The target is a bacterial 2Fe-2S ferredoxin-type domain-containing protein.

Target sequence: MTMVTFISADGENRLEVDAPAGAVLLEVAQAAGQPLEGTCEGQMACSTCHVIVDAADFDRLPRASEDEEDMLDLAAAATRTSRLACQIILSEQLDALTVRIPGEFNNMQGM

Starting nanobody, numbered sequentially along the chain: QVQLVESGGGLVQAGGSLRLSCAASGFTSSNRYRHWYRQAPGKEREWVAAINPGGGLTHYADSVKGRFTISRDNAKNTVYLQMNSLKPEDTAVYYCNVYVFTGAYDYYDYWGQGTQVTVSA

A model of the two together, with the target as the first chain:
Amino acid sequence: MTMVTFISADGENRLEVDAPAGAVLLEVAQAAGQPLEGTCEGQMACSTCHVIVDAADFDRLPRASEDEEDMLDLAAAATRTSRLACQIILSEQLDALTVRIPGEFNNMQGM
Amino acid sequence: QVQLVESGGGLVQAGGSLRLSCAASGFTSSNRYRHWYRQAPGKEREWVAAINPGGGLTHYADSVKGRFTISRDNAKNTVYLQMNSLKPEDTAVYYCNVYVFTGAYDYYDYWGQGTQVTVSA
């Protein structure tokens, strides 16, 4: 079991949930009512499942793939500890994970 | 009442292929992730693959990546696992699963009865 903590974009609210090993972080977030979507198509910035991982937890996750890093480079709000929630599978070795939701983000089509 | 029913297991020689199916009933699963797990004799159940509601986002355990493909048909409320290039170490009971997360730091899950896959050398 992993205790996942979701922190709102402004830092004012947090929600803690337990999740089983094998769960996808995006699946957990959506079930808990967090404003994330999993519609990364590869042609647009993948900010709809973008989370900012707590610095203490970041190195405990498997490293992001080259494809994930490329998608994060396109995200407008990416930080050094940013990950895509759709790419994080919770493991049995991970007892806790804290992430901040960067908030709702529009597609870039109107630019 | 939610029920998940796996089918398509059987005996196959190494290098062969099988396609598993998991039909859901008593619940609309089209807005949820669907999962495959497997359990070999004497081992803990392990996660194999996941697919998002829309079907465009798939995930695989490293041990099956490149050989297995998960897909779904939401009109039939059914998820599939295409298993190619099968190896003896793929021998297991395969289960499909869906998670329903609830408030109060908890979740419910639904599992099928499983389908046996046996891969002979």

All structures and binding effects described here are computed predictions, not measurements.

The first variant, A50→N/F101→L/Y105→L/Y107→R, is predicted to destabilize the complex relative to the starting nanobody, which remains the parent (the best design so far). It adds a polar group to CDR2 and replaces three CDR3 aromatics with two leucines and a positive charge. Neither sequence settles into a reliable position on the target, so contacts cannot explain the difference.

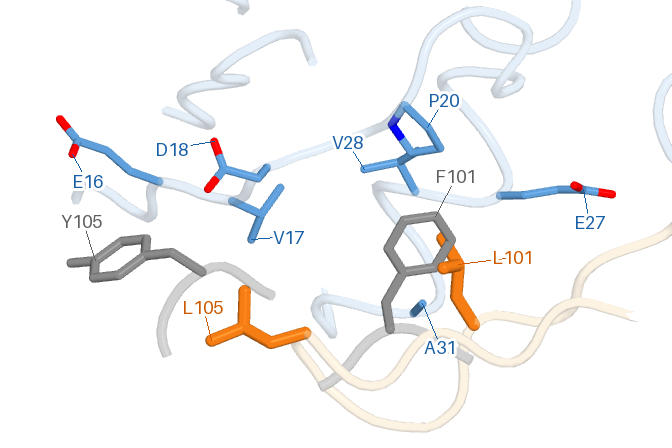
F101→L and Y105→L near target V17, D18, P20 and A31, with old side chains gray, new ones orange and target residues blue. Throughout, dashed lines are the polar contacts of just the one model drawn; only those that persist from model to model count as bonds in the text.

Y33→R, in CDR1, is also predicted to destabilize the complex. An aromatic ring gives way to a flexible, charged side chain, but the binding mode remains too uncertain to say what either touches.

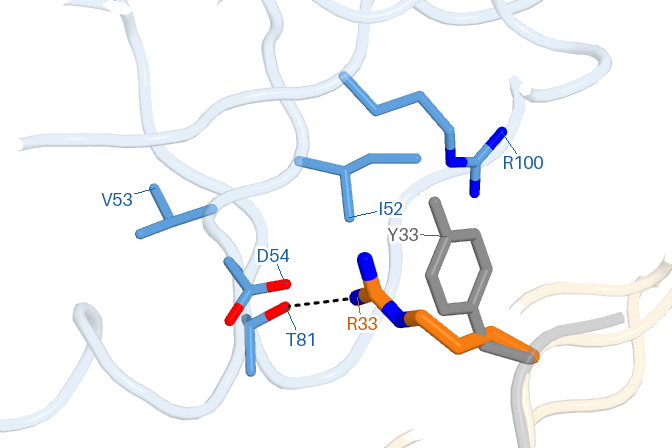
Y33→R near target I52, D54, T81 and R100, with the old binder laid onto the new pose.

With L57→T/F101→R, predicted stability falls. Both mutations make a hydrophobic side chain more polar, one in CDR2 and one in CDR3, and again there is no dependable pose to interpret.

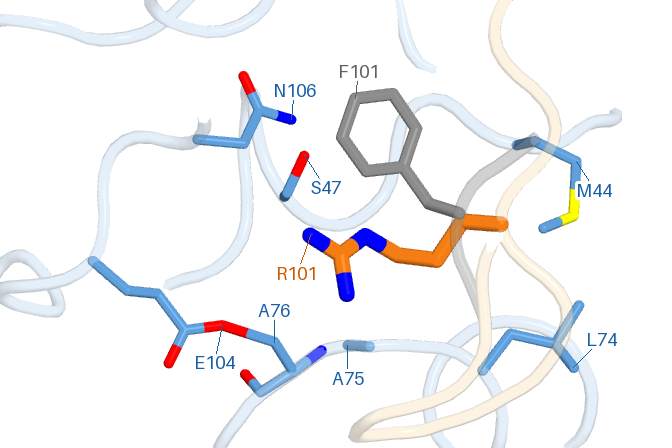
F101→R near target M44, L74, E104 and N106, with the old binder laid onto the new pose.

F101→H/Y107→R is expected to destabilize the complex. CDR3 receives a smaller, more polar ring and a positive charge, while the nanobody's placement stays unresolved.

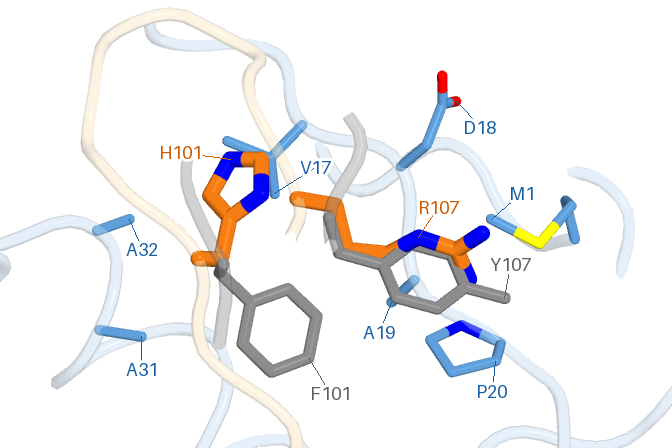
F101→H and Y107→R near target V17, D18, P20 and A31.

For Y33→N/L57→V, the prediction is a less stable complex. Both side chains shrink, and no trustworthy interface emerges to show why that matters. The starting sequence is still the parent.

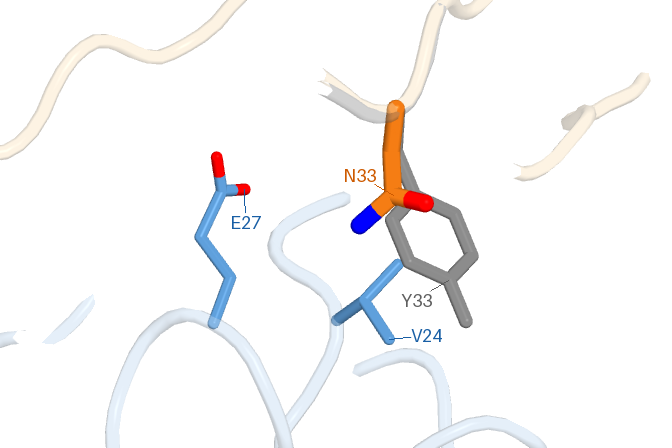
Y33→N near target V24 and E27, with the old binder laid onto the new pose.

Y99→L/Y107→M is predicted to stabilize the complex and becomes the parent. The nanobody now has a defined position, with its L99 resting against target P20 and E27 and its M107 grazing target D18. Leucine suits a proline ring and the methylene stem of a glutamate, and both new CDR3 side chains are slimmer than tyrosine. They may let the loop sit closer to the target, although their contributions cannot be separated.

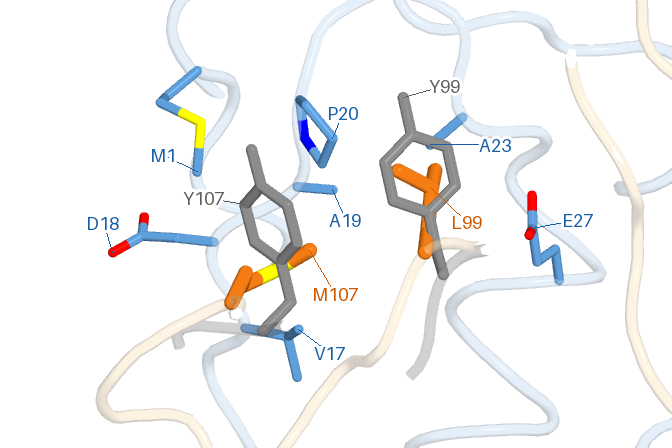
Y99→L and Y107→M near target D18, P20, A23 and E27.

F101→Y/M107→L lowers the predicted stability, and the parent is kept. Binder F101 lies against target A31, and tyrosine extends that contact to A32. Leucine at 107 keeps a faint contact with target D18 and brushes V28 and A31. Since the pair touches more of the target, the contacts do not explain the decline.

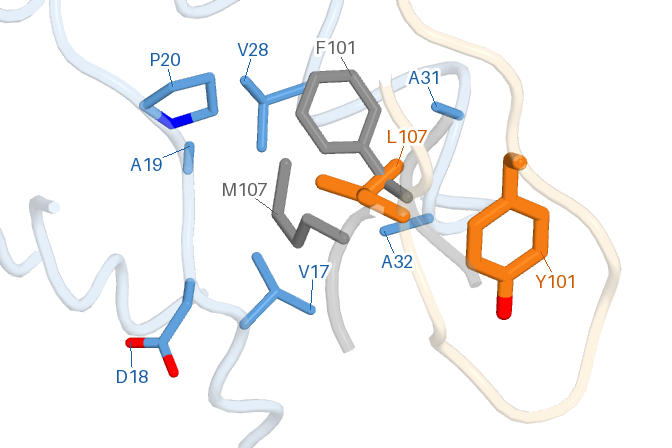
F101→Y and M107→L near target D18, V28, A31 and A32.

R32→Y/G54→L/F101→L/M107→Y is predicted to destabilize the complex sharply. In the parent, R32 in CDR1 and G54 in CDR2 have no consistent target partner, while F101 meets target A31 and M107 just reaches D18. The variant has no reliable binding mode at all. Losing the ring at 101 or restoring one at 107 could disturb CDR3, but the other two mutations could also alter loop shape.

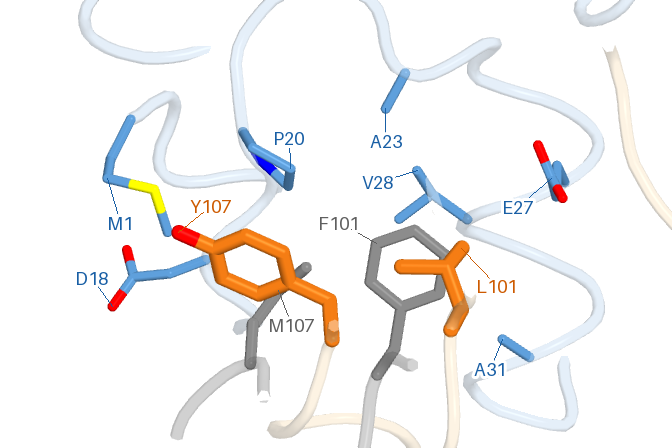
F101→L and M107→Y near target D18, P20, V28 and A31.

L57→E/F101→Y/T102→R/D109→A is predicted to stabilize the complex, and all four mutations are carried forward. In CDR2, L57 rests on target C86. E57 keeps that contact, adds G42 and forms a hydrogen bond between its own backbone and that of target E41. This bond does not use the glutamate's charge, so it may reflect a better-placed loop. Binder N52 also gains a hydrogen bond to target E41.

In CDR3, Y101 spreads from target A31 to V17 and A32, a nonpolar patch suited to a ring face. Binder M107 now lies against target V17, and binder Y105 makes a backbone hydrogen bond with the backbone of D18. Position 102 has no lasting contact before or after, and A109 gives up the aspartate's faint touch on target P20. Both loops engage more fully, but no single mutation can take the credit.

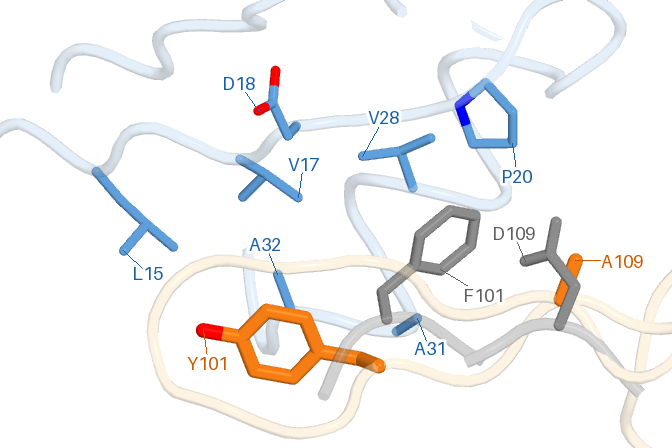
F101→Y and D109→A near target V17, P20, A31 and A32.

The variant G54→Y/Y101→F is computed to destabilize the complex. Tyrosine at 54 leans on target E41, which glycine only skims, and F101 covers the same target V17, A31 and A32 as Y101. The losses lie elsewhere: binder N52 and E57 give up their hydrogen bonds to E41, and M107 no longer packs against target V17. A bulky residue in this glycine-rich turn may displace CDR2, though the missing hydroxyl at 101 could contribute.

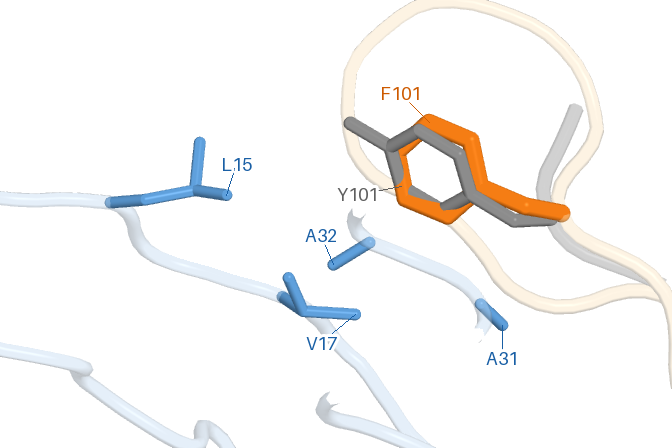
Y101→F near target L15, V17, A31 and A32.

Predicted stability drops with G54→R/D106→L. R54 replaces the glycine's slight contact with a salt bridge to target E41 and packing against C40, E41 and Q43. At 106, light contacts move from target M1 and D18 to V17 and A31. Meanwhile, binder N52 shifts its hydrogen bond to the backbone of target E41, and the backbone bonds from binder E57 to E41 and from binder Y105 to target D18 disappear. The new salt bridge apparently does not make up for the lost main-chain pairing.

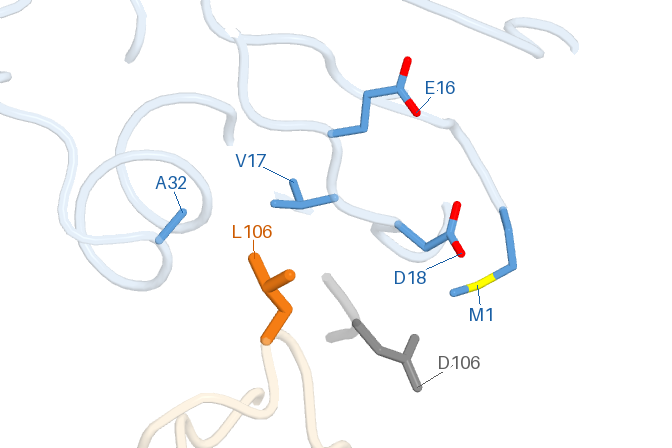
D106→L near target M1, V17, D18 and A32.

D106→G alone is predicted to stabilize the complex, making it the new parent. The aspartate grazes target M1 and D18, and the glycine grazes V17 and D18, so the gain does not come from a substantial new contact at this position. Removing a negative charge beside D18 may relieve repulsion. Glycine also permits backbone angles that could help CDR3 settle along the target strand.

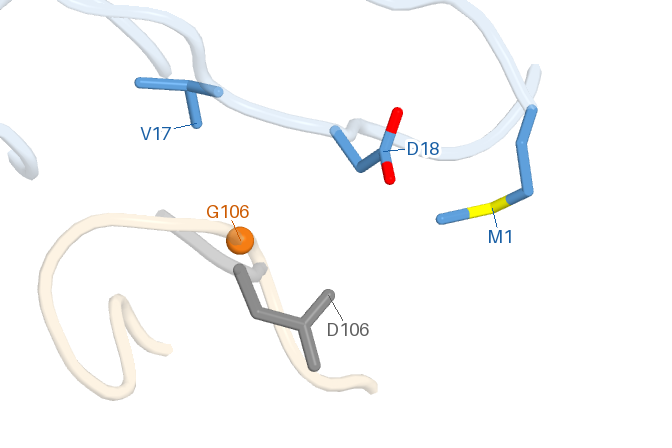
D106→G near target M1, V17 and D18.

A large predicted destabilization follows from Y33→H/Y101→F. Histidine meets target V24 and E27 just as Y33 does, and phenylalanine retains target V17, A31 and A32. Binder M107 even adds packing against target D18. However, CDR2 loses the backbone hydrogen bonds from G56 to target Q43 and from E57 to target E41. The altered rings may shift how the whole nanobody sits. The E57 bond is lost in both variants containing Y101→F, but each also carries a second mutation.

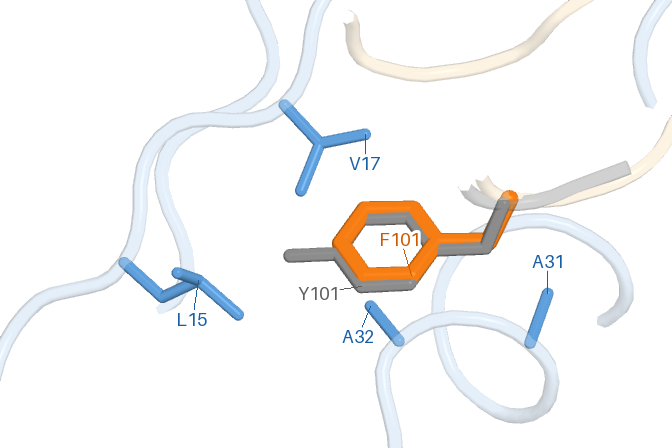
Y101→F beside target L15, V17, A31 and A32.

A50→G/G56→S/E57→L/G106→R is predicted to destabilize the complex. G50 loses the alanine's light touch on target V24. S56 lies against target Q43 but trades the glycine's hydrogen bond with it for one to the backbone of E41. L57 keeps only target C86, giving up G42 and its backbone bond with E41, and binder H59 loses its packing against target Q87.

There are local gains. R106 rests on target D18 and forms a salt bridge with it, where glycine only brushes the strand. Binder Y105 reaches target L15, and binder E44 no longer sits close to the like-charged target E92. The loosening of CDR2 seems to outweigh these, and the parent stays.

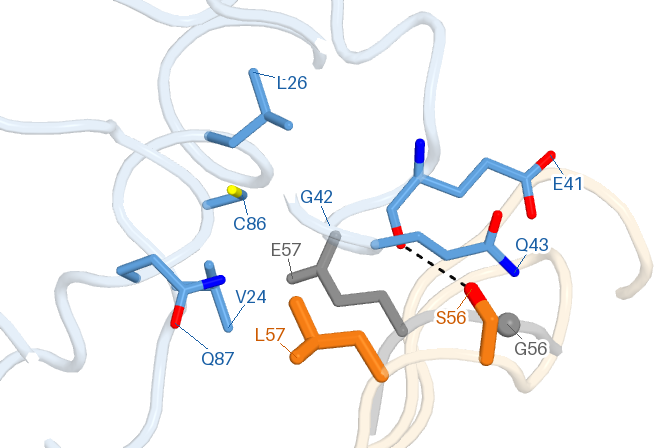
G56→S and E57→L near target E41, G42, Q43 and C86.

The single mutation M107→R is predicted to destabilize the complex severely. In the current parent, methionine nestles among target V17, A19, V28 and A31, while its backbone hydrogen-bonds to that of D18. With arginine, the nanobody can no longer be placed with confidence. The likely reason is that this hydrophobic site accepts a flexible, uncharged chain but cannot compensate for removing a guanidinium group from water.

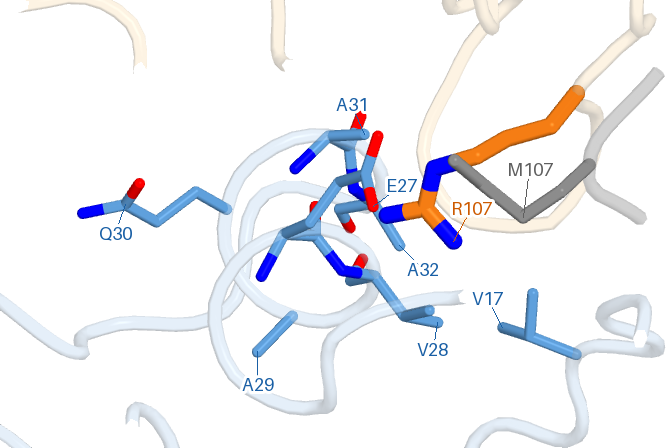
M107→R near target V17, V28, A31 and A32, with the variant laid onto the earlier design's pose.

G56→K/Y101→E gives a complex predicted to be less stable. K56 preserves the backbone hydrogen bond to target Q43 and adds packing against E41, as does binder E57. E101, however, keeps only target A31 and loses the tyrosine's contacts with V17 and A32. Replacing a broad ring with a carboxylate on a nonpolar patch is the more plausible cost, though the two mutations are not tested separately.

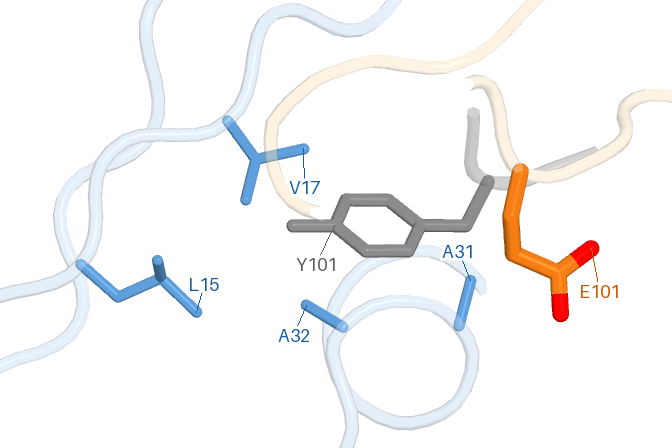
Y101→E near target L15, V17, A31 and A32.

Predicted stability falls steeply for N52→T/G55→E/G56→L/L99→Y. In the parent, N52 and G55 lightly touch target E41, G56 bonds through its backbone to Q43, and L99 fits against P20, A23 and E27. The variant has no well-defined pose. Replacing two glycines may strain CDR2, glutamate may repel target E41, and tyrosine may crowd the leucine's site.

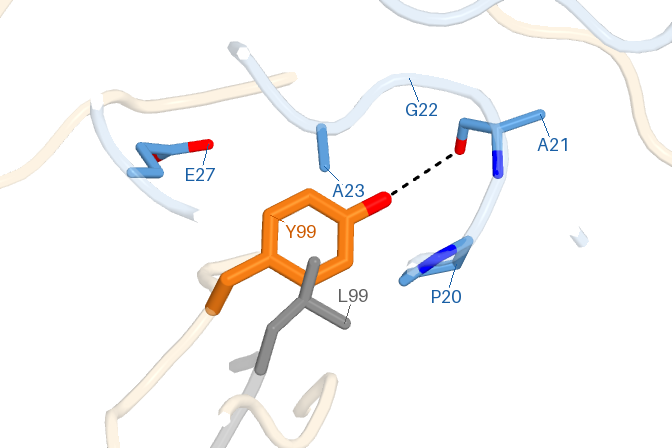
L99→Y near target P20, A21, A23 and E27.

Y33→S/L99→Y/G106→P/M107→Y is expected to destabilize the complex greatly. Serine removes the ring lying on target V24 and E27, and proline stiffens the backbone where glycine skims V17 and D18. Tyrosines return to the site at target P20, A23 and E27 and to the site lined by V17, A19, V28 and A31. No reliable binding mode remains, as in every variant with tyrosine at 99 or 107, although none isolates either tyrosine.

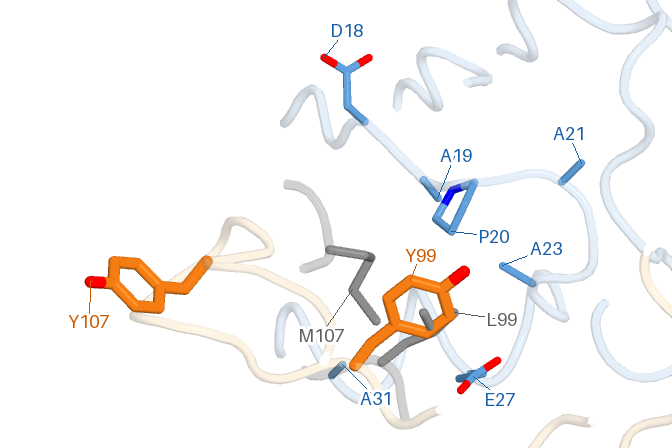
L99→Y and M107→Y near target A19, P20, E27 and A31, with the variant laid onto the earlier design's pose.

The best design overall is the parent established by D106→G. It carries L57→E/Y99→L/F101→Y/T102→R/D106→G/Y107→M/D109→A and is predicted to form a far more stable complex than the starting nanobody, with a confidently modelled interface.

Final sequence: QVQLVESGGGLVQAGGSLRLSCAASGFTSSNRYRHWYRQAPGKEREWVAAINPGGGETHYADSVKGRFTISRDNAKNTVYLQMNSLKPEDTAVYYCNVLVYRGAYGMYAYWGQGTQVTVSA

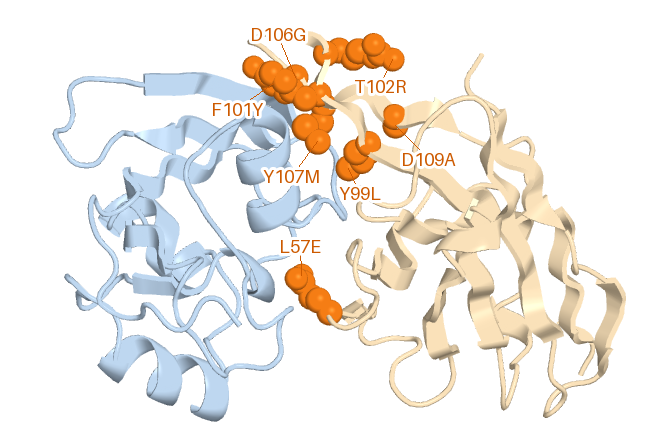
The whole final complex, with the target pale blue, the binder pale orange and side chains that differ from the start shown as orange spheres.

The predictions favor a binder whose CDR3 covers the target's nonpolar surface from V17 to A32. That means a flexible hydrophobic chain at 107, with methionine the best tried, a compact aliphatic one such as leucine at 99, and a ring such as tyrosine at 101. Glycine is preferred to aspartate at 106, next to the backbone pairing of binder M107 with target D18.

Around this core, the modelled interface uses binder Y33 against target V24 and E27, with binder H35 hydrogen-bonding to E27. In the framework, Y37 bonds to the backbone of target A21 and W47 lies on G22 and I89. CDR2 holds on largely through backbone hydrogen bonds, from G56 to target Q43 and from E57 to target E41, while H59 bonds to the backbone of target C86 and rests on Q87 and I89. H35, Y37, W47 and H59 are never mutated here, so their best side chains are unknown, as is the value of removing the charge on binder E44 near target E92.

The predictions argue most clearly against arginine at 107. Less directly, they disfavor tyrosine at 99 or 107, a charge at 101, replacing Y33, and adding side chains to the CDR2 glycines at 54 to 56. They favor preserving hydrophobic fit and backbone pairing over adding salt bridges to target D18 or E41 at their expense.